# A helical minibinder against a Bacillales DinB family protein

The target was a DinB family protein from Bacillales, possibly a single domain of it.

Target sequence: MLNKFDELKNRMLKALAQMTDEQVNWRPGNTGHSVSTLIRHINGNIMERIHKGICNGDYTRNREEEFRPVYVSNADIEQMVMDQFQFVIDTIREMSEESLLETQLVRGRERTNVEILHQCAAHFSEHMGQILYIAKLCLKDEYTSTSI

Starting design: GDGEDEDEEEEEELEEEEEEFRRARQEIMRLIDRYYEAKKEGNEEEKPEIVDKIFQLLMELDDEPDDDDDNEEFRYAMEQFMDLIDQ

Predicted starting complex, target first:
Amino acid sequence: MLNKFDELKNRMLKALAQMTDEQVNWRPGNTGHSVSTLIRHINGNIMERIHKGICNGDYTRNREEEFRPVYVSNADIEQMVMDQFQFVIDTIREMSEESLLETQLVRGRERTNVEILHQCAAHFSEHMGQILYIAKLCLKDEYTSTSI
Amino acid sequence: GDGEDEDEEEEEELEEEEEEFRRARQEIMRLIDRYYEAKKEGNEEEKPEIVDKIFQLLMELDDEPDDDDDNEEFRYAMEQFMDLIDQ
């Protein structure tokens, strides 16, 4: 589990390292989301599921605001990836086996914290795929695979 | 009574939503198969359209838990597809 979140962080940072400020804010087509928007969306999910749900922190999510087009520099979005994935990794490292097995009600269904973390990893992997595809569209022949 | 009717409506809405997500996952898997076929055929015009549809459907599934046995097959197919498009 920790390895998966570290991989997601590293692959997103590798994609961002190839992109300009304009490219991280570029929206493919009329209905697409920018790389910056998708990363802001991942941040909102981390705050809802992990900070609030697991760590009992304060958070009131506005999912619609995550998708509002807002210009964000590459440096700022890169820092967000580093901070939020470090928060996730640190949280998991500090959790006991008992805490991982504690349950919460998620959309009417009981889930353990370990199940919630696995679902986050799958969800963020899907958005990583979108982010890498957008980076590939922007960079074309200059794009370098993040899995190498 | 009224309480029972409200509980039944909520359960029906959840079941309808779950079926929509199931259909969306099935469509994504069909589109992934279509992408591989387009690649074999050298159909470079269809490939971007397929990828755009896949990601549009993924946004409709966004934040939803994965409960079904079909979801394991879906996750595997998505992993393979994402690695392919990263190349």

The 87-residue binder made most of its contacts through its second and third helices. On the second, Val51, Phe55, Leu58 and Met59 covered a target surface that included Glu126, His127, Gln130 and Tyr133, while Asp62 met the target's His41 and Arg63. On the third, Asp86 reached the target's Arg11 and C-terminal loop. All structures and binding effects here were computed and would need experiments to confirm them.

## Around the target's Tyr133

The first design changed binder Ile85 to Val and was predicted to associate with the target about as readily as the starting design. Valine kept the backbone hydrogen bond to the target's Lys136, which needs no particular side chain, and packed against Tyr133. The mutation was not kept.

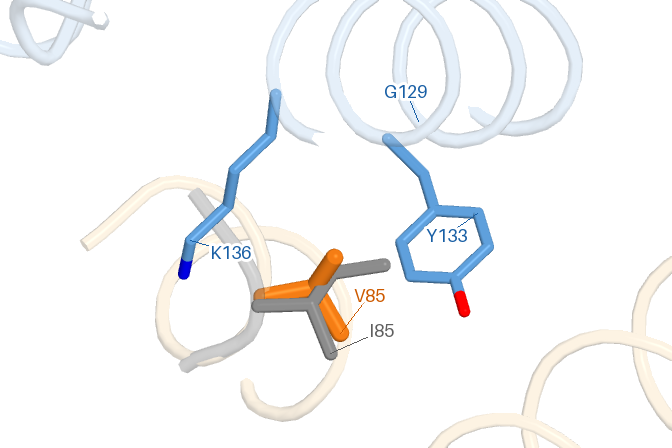
Ile85 to Val, with the old side chain gray, the new one orange, and target Gly129, Tyr133 and Lys136 blue. The close-ups each come from a single predicted structure, whose polar contacts are dashed; the text counts only contacts that most of the models share.

In the model, binder Asp52 to Leu greatly enhanced recognition of the target. Aspartate had only grazed the target's Tyr133, whereas leucine packed against Pro28 and Leu137. Replacing a charge with a hydrocarbon probably suited this nonpolar patch. This became the best design so far.

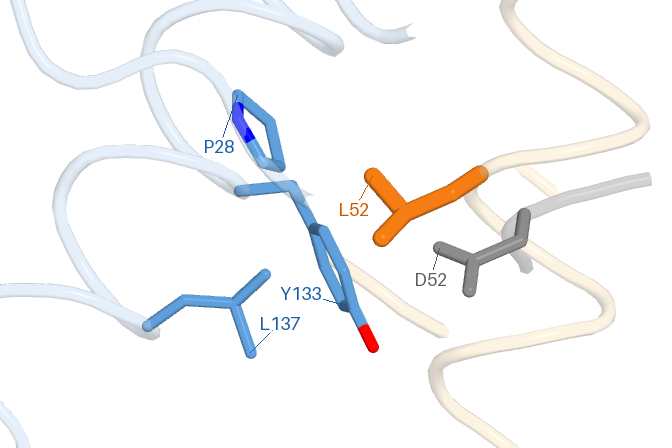
Asp52 to Leu, beside target Pro28, Tyr133 and Leu137.

## The histidine cluster and the neighboring arginines

The binder Asp62 to Ser variant was expected to bind less tightly than the best design so far. Aspartate had hydrogen-bonded to the target's His41, His123 and His127 and formed a salt bridge with Arg63. Serine, shorter and uncharged, made only a backbone hydrogen bond to His123, and new contacts nearby apparently did not compensate.

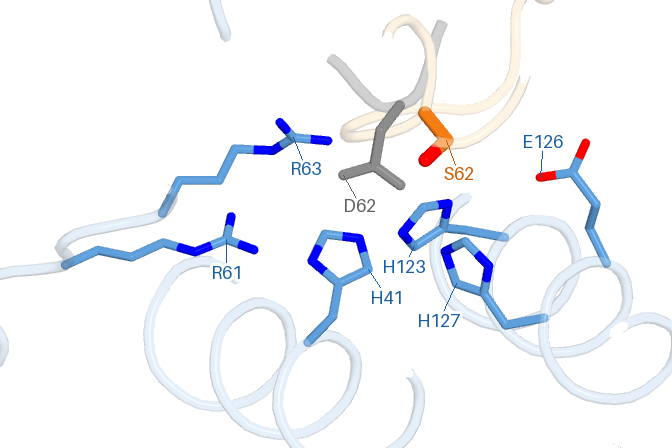
Asp62 to Ser, with target His41, Arg63, His123 and His127.

Changing binder Pro48 to Phe and Asp67 to Phe gave reason to expect much weaker binding. Phe48 reached the target's Pro28 and Leu137, while binder Leu52 lost its contact with the latter. Phe67 traded salt bridges with the target's Arg109 and Arg111 for packing on Arg111, Glu115, Ile116 and Gln119. Lost charge pairing or crowding could have been responsible, but neither mutation was tried alone.

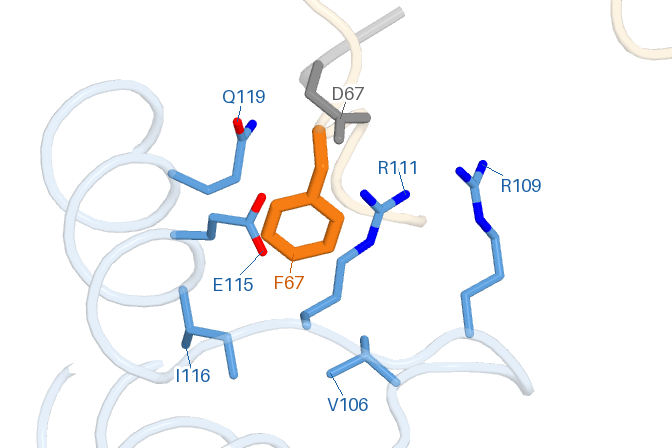
Asp67 to Phe, among target Arg109, Arg111, Glu115, Ile116 and Gln119.

## The second helix and its flanks

For binder Glu17 to Gln with Val51 to Ala, the predicted result was a large loss of binding. Glutamine reduced a salt bridge with the target's Arg107 to a hydrogen bond. Alanine still touched the target's Tyr133, though with less surface to offer. Either change could have mattered.

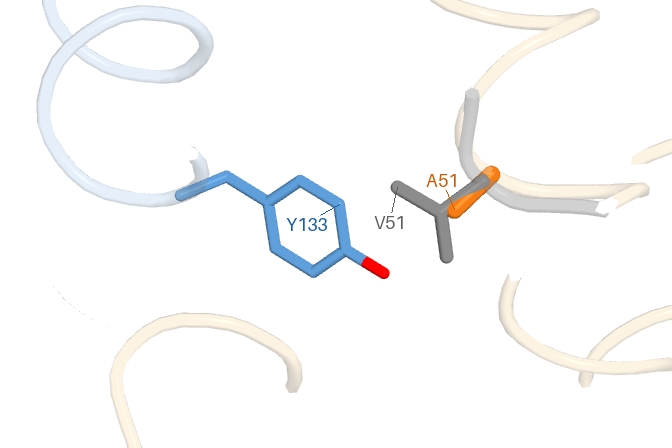
Val51 to Ala, beside target Tyr133.

A design combining binder Val51 to Ala and Gln56 to Arg was predicted to associate far less readily than the best design so far. Valine had rested on the target's Tyr133, and glutamine had hydrogen-bonded to Thr31. The variant could not be placed reliably on the target, so there were no new contacts to explain the loss.

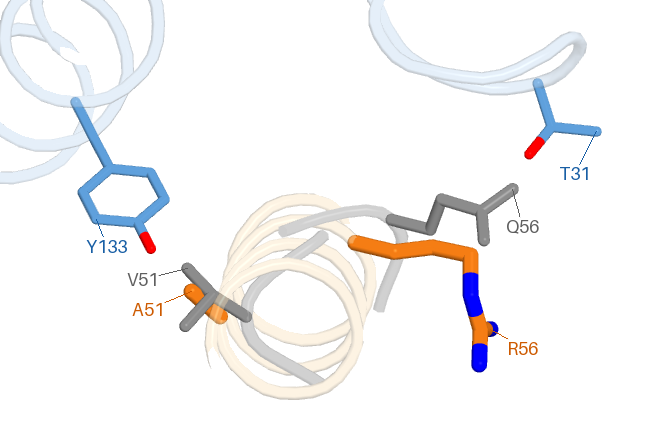
Val51 to Ala and Gln56 to Arg, with target Thr31 and Tyr133.

According to the model, binder Met59 to Phe impaired recognition. Phenylalanine kept methionine's contacts with the target's His33, Leu38, Phe67 and His127 and added a backbone hydrogen bond to Arg63. The contacts did not explain the loss, although a flexible chain may have fitted this pocket better than a rigid ring.

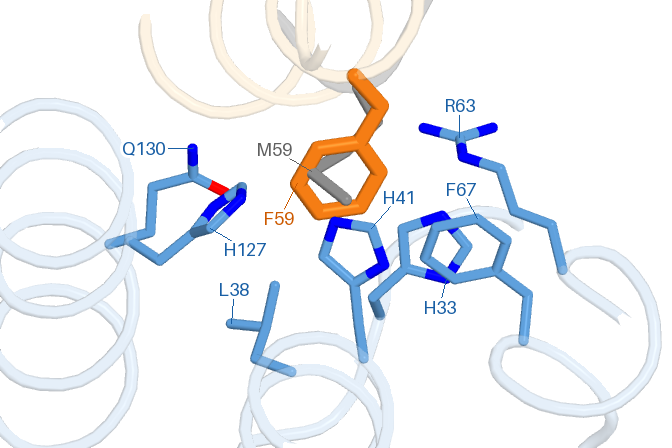
Met59 to Phe, among target His33, Leu38, Phe67 and His127.

With binder Phe55 to Ser and Leu58 to Tyr, the design was expected to bind much less tightly. Phenylalanine had covered the target's Gln130 and Tyr133, and leucine had lain against Glu126. No trustworthy binding arrangement emerged, perhaps because shrinking one central side chain and enlarging its neighbor spoiled the helix's fit.

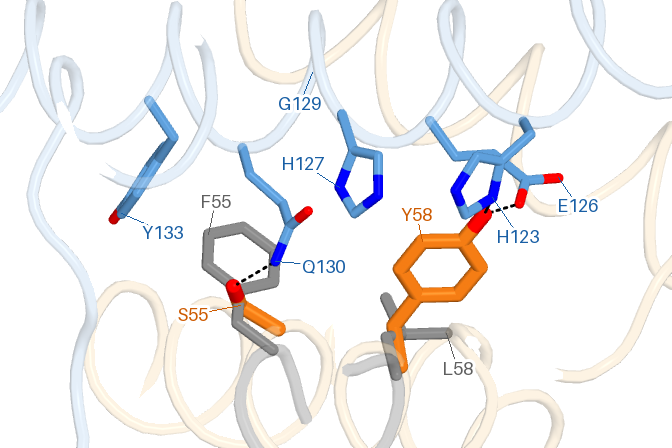
Phe55 to Ser and Leu58 to Tyr, with target Glu126, Gln130 and Tyr133.

Binder Leu58 to Tyr with Ile85 to Val pointed to much weaker predicted binding. Tyrosine hydrogen-bonded to the target's Glu126 and packed against His127, but the binder shifted, and its Asp62 lost its bonds to the target's His41, Arg63 and His123. Val85 lacked the backbone bond to the target's Lys136. Since Val85 had been tolerated in the starting design, the bulky tyrosine was the likelier cause.

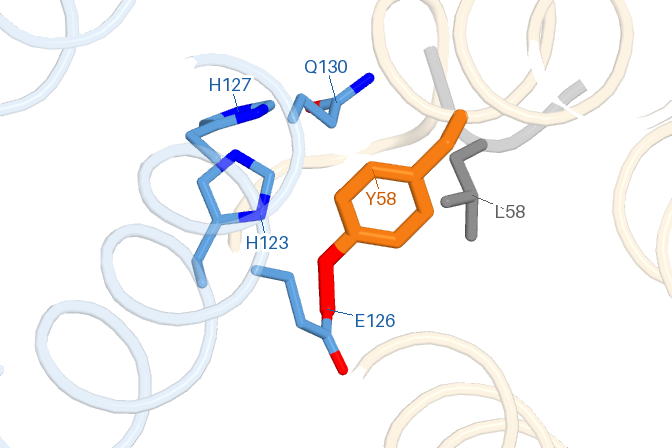
Leu58 to Tyr, with target His123, Glu126, His127 and Gln130.

The computed result for binder Glu18 to Arg with Phe55 to Ile was a large loss against the best design so far. Glu18 had made no stable contact, and arginine brought a positive charge close to the target's Arg109. Isoleucine still packed on the target's Gln130 and Tyr133, but without an aromatic face. Repulsion and poorer packing could both have contributed.

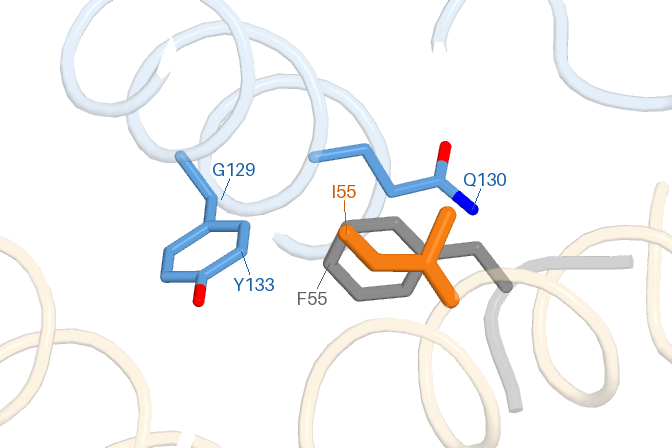
Phe55 to Ile, with target Gly129, Gln130 and Tyr133.

## The third helix and the loop before it

The design with binder Pro65 to Gly and Met82 to Ile was predicted to associate more readily. Proline had only brushed the target's Arg107 and Arg111, and glycine made no lasting contact. Isoleucine, like methionine, packed on the target's Gly129. The binder shifted, gaining salt bridges from its Glu79 and Asp83 to the target's Lys4 and Arg11, while its Leu52 left the Pro28 and Leu137 patch. A freer loop or a branched side chain may have allowed this reseating. Both mutations were carried forward in the new best design so far.

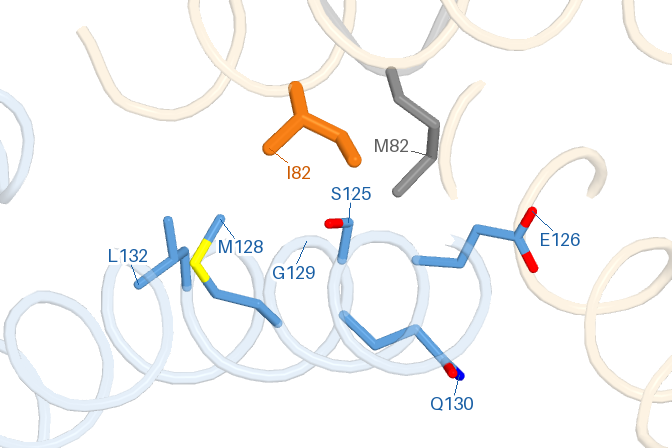
Met82 to Ile, with target Ser125, Glu126, Gly129 and Leu132.

In the model, binder Asp86 to Glu impaired recognition. Glutamate kept the salt bridge to the target's Arg11 and most hydrogen bonds to the C-terminal loop, but missed the backbone of Ser147. Binder Glu79 also lost its pairing with the target's Lys4. The site seemed sensitive to side-chain length as well as charge.

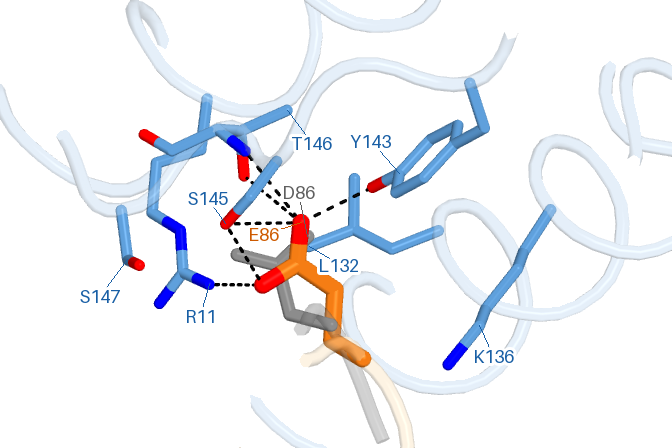
Asp86 to Glu, with target Arg11, Tyr143, Ser145, Thr146 and Ser147.

The binder Asp69 to Glu variant was expected to bind about as well as the best design so far. Aspartate had touched the target's Gln119, while glutamate found no consistent partner, suggesting that this loop contact contributed little. The mutation was not kept.

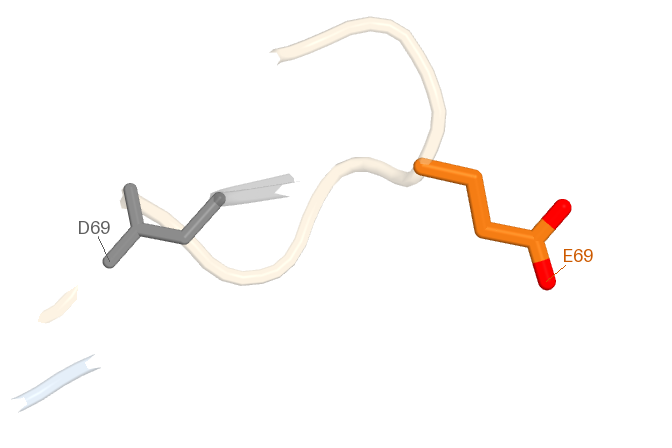
Asp69 to Glu, with the old binder laid onto the new pose and no target residue close enough to draw.

## Between the target's Tyr133 and Arg63

Binder Val51 to Arg with Asp63 to Glu gave reason to expect much weaker binding. Aspartate had made only glancing contacts, whereas glutamate gained a salt bridge to the target's Arg63 and a backbone hydrogen bond to Arg107. Arg51 still packed on the target's Tyr133. These contacts did not account for the loss, though a long, charged side chain may have been a poor substitute for valine.

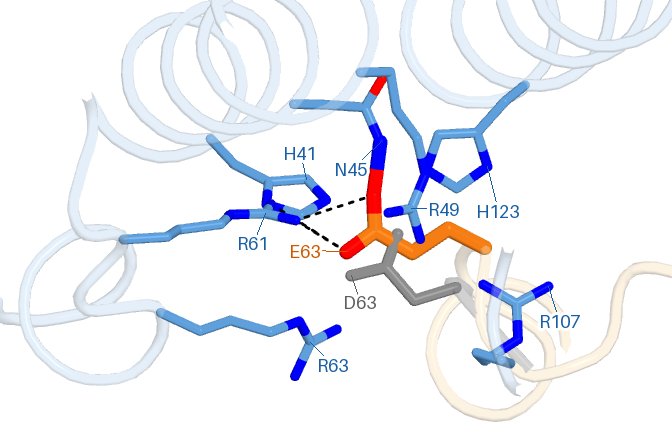
Asp63 to Glu, with target Arg49, Arg61, Arg63 and Arg107.

For binder Phe55 to Leu, the predicted result was a loss of binding. Leucine kept contact with the target's Gln130 and Tyr133 but not Gly129. Glycine leaves an open spot on a helix, which the broad ring probably covered better.

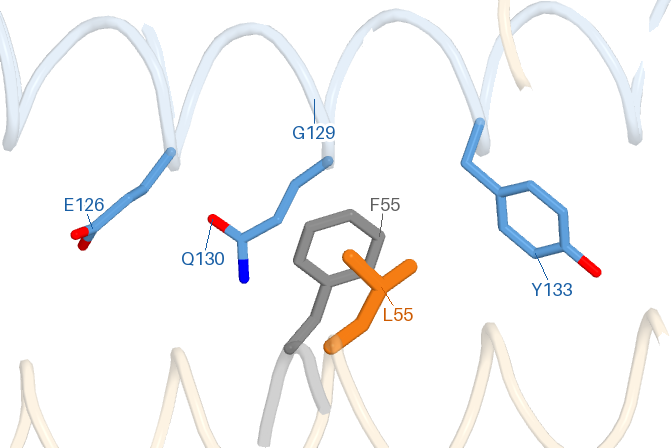
Phe55 to Leu, with target Gly129, Gln130 and Tyr133.

The design with binder Asp63 to Asn and Arg75 to Asn was predicted to associate more readily than the best design so far, and both mutations were kept. The old side chains had been only marginally in contact, as were the new ones, with Asn63 near the target's Arg63 and Asn75 near Ala122. The contacts explained neither the gain nor which mutation supplied it.

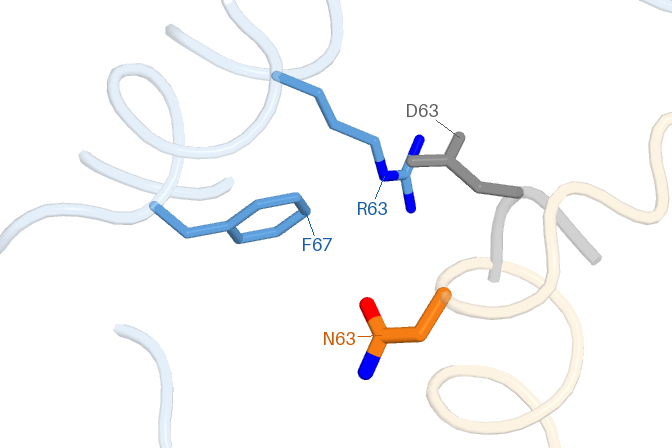
Asp63 to Asn, with the old binder laid onto the new pose and target Arg63 and Phe67 drawn.

## The resulting interface

The best design overall carried Asp52 to Leu, Asp63 to Asn, Pro65 to Gly, Arg75 to Asn and Met82 to Ile. Its interface was modelled with confidence, and its predicted binding was far better than that of the starting design.

Final design: GDGEDEDEEEEEELEEEEEEFRRARQEIMRLIDRYYEAKKEGNEEEKPEIVLKIFQLLMELDNEGDDDDDNEEFNYAMEQFIDLIDQ

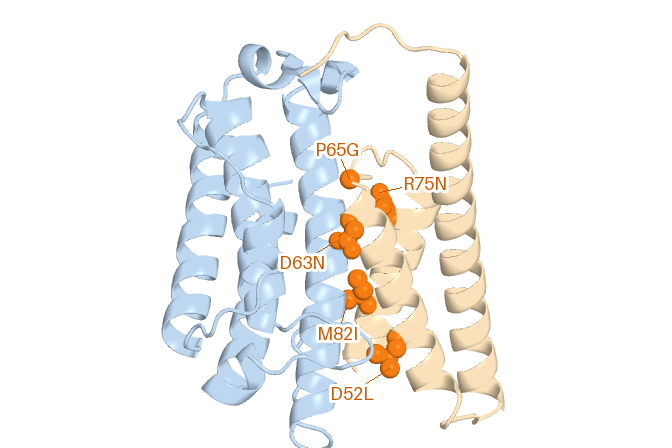
The whole final complex, with the target pale blue, the binder pale orange, and side chains that differ from the start as orange spheres.

The predictions favored a nonpolar face on the binder's second helix: aromatic Phe55 over the target's Gly129, Gln130 and Tyr133, flexible Met59 by His33, Phe67 and His127, and leucine rather than aspartate at binder position 52, where it ended up against Tyr133. Binder Val51 and Leu58 also appeared worth keeping, although their replacements were only tried alongside other mutations.

They also favored short acidic anchors, with binder Asp62 at the target's His41 and Arg63, and binder Asp86 at Arg11 and the C-terminal loop. Binder Glu79 and Asp83 added salt bridges to the target's Lys4 and Arg11. Gly65 with Ile82, and Asn63 with Asn75, were supported only as pairs, while binder positions 69 and 85 tolerated conservative changes.

The predictions argued against shrinking Phe55, putting a ring at position 59, removing the acid at 62 or lengthening it at 86. More tentatively, they discouraged bulk at binder position 58, and positive or bulky nonpolar side chains facing the target's Arg109 and Arg111.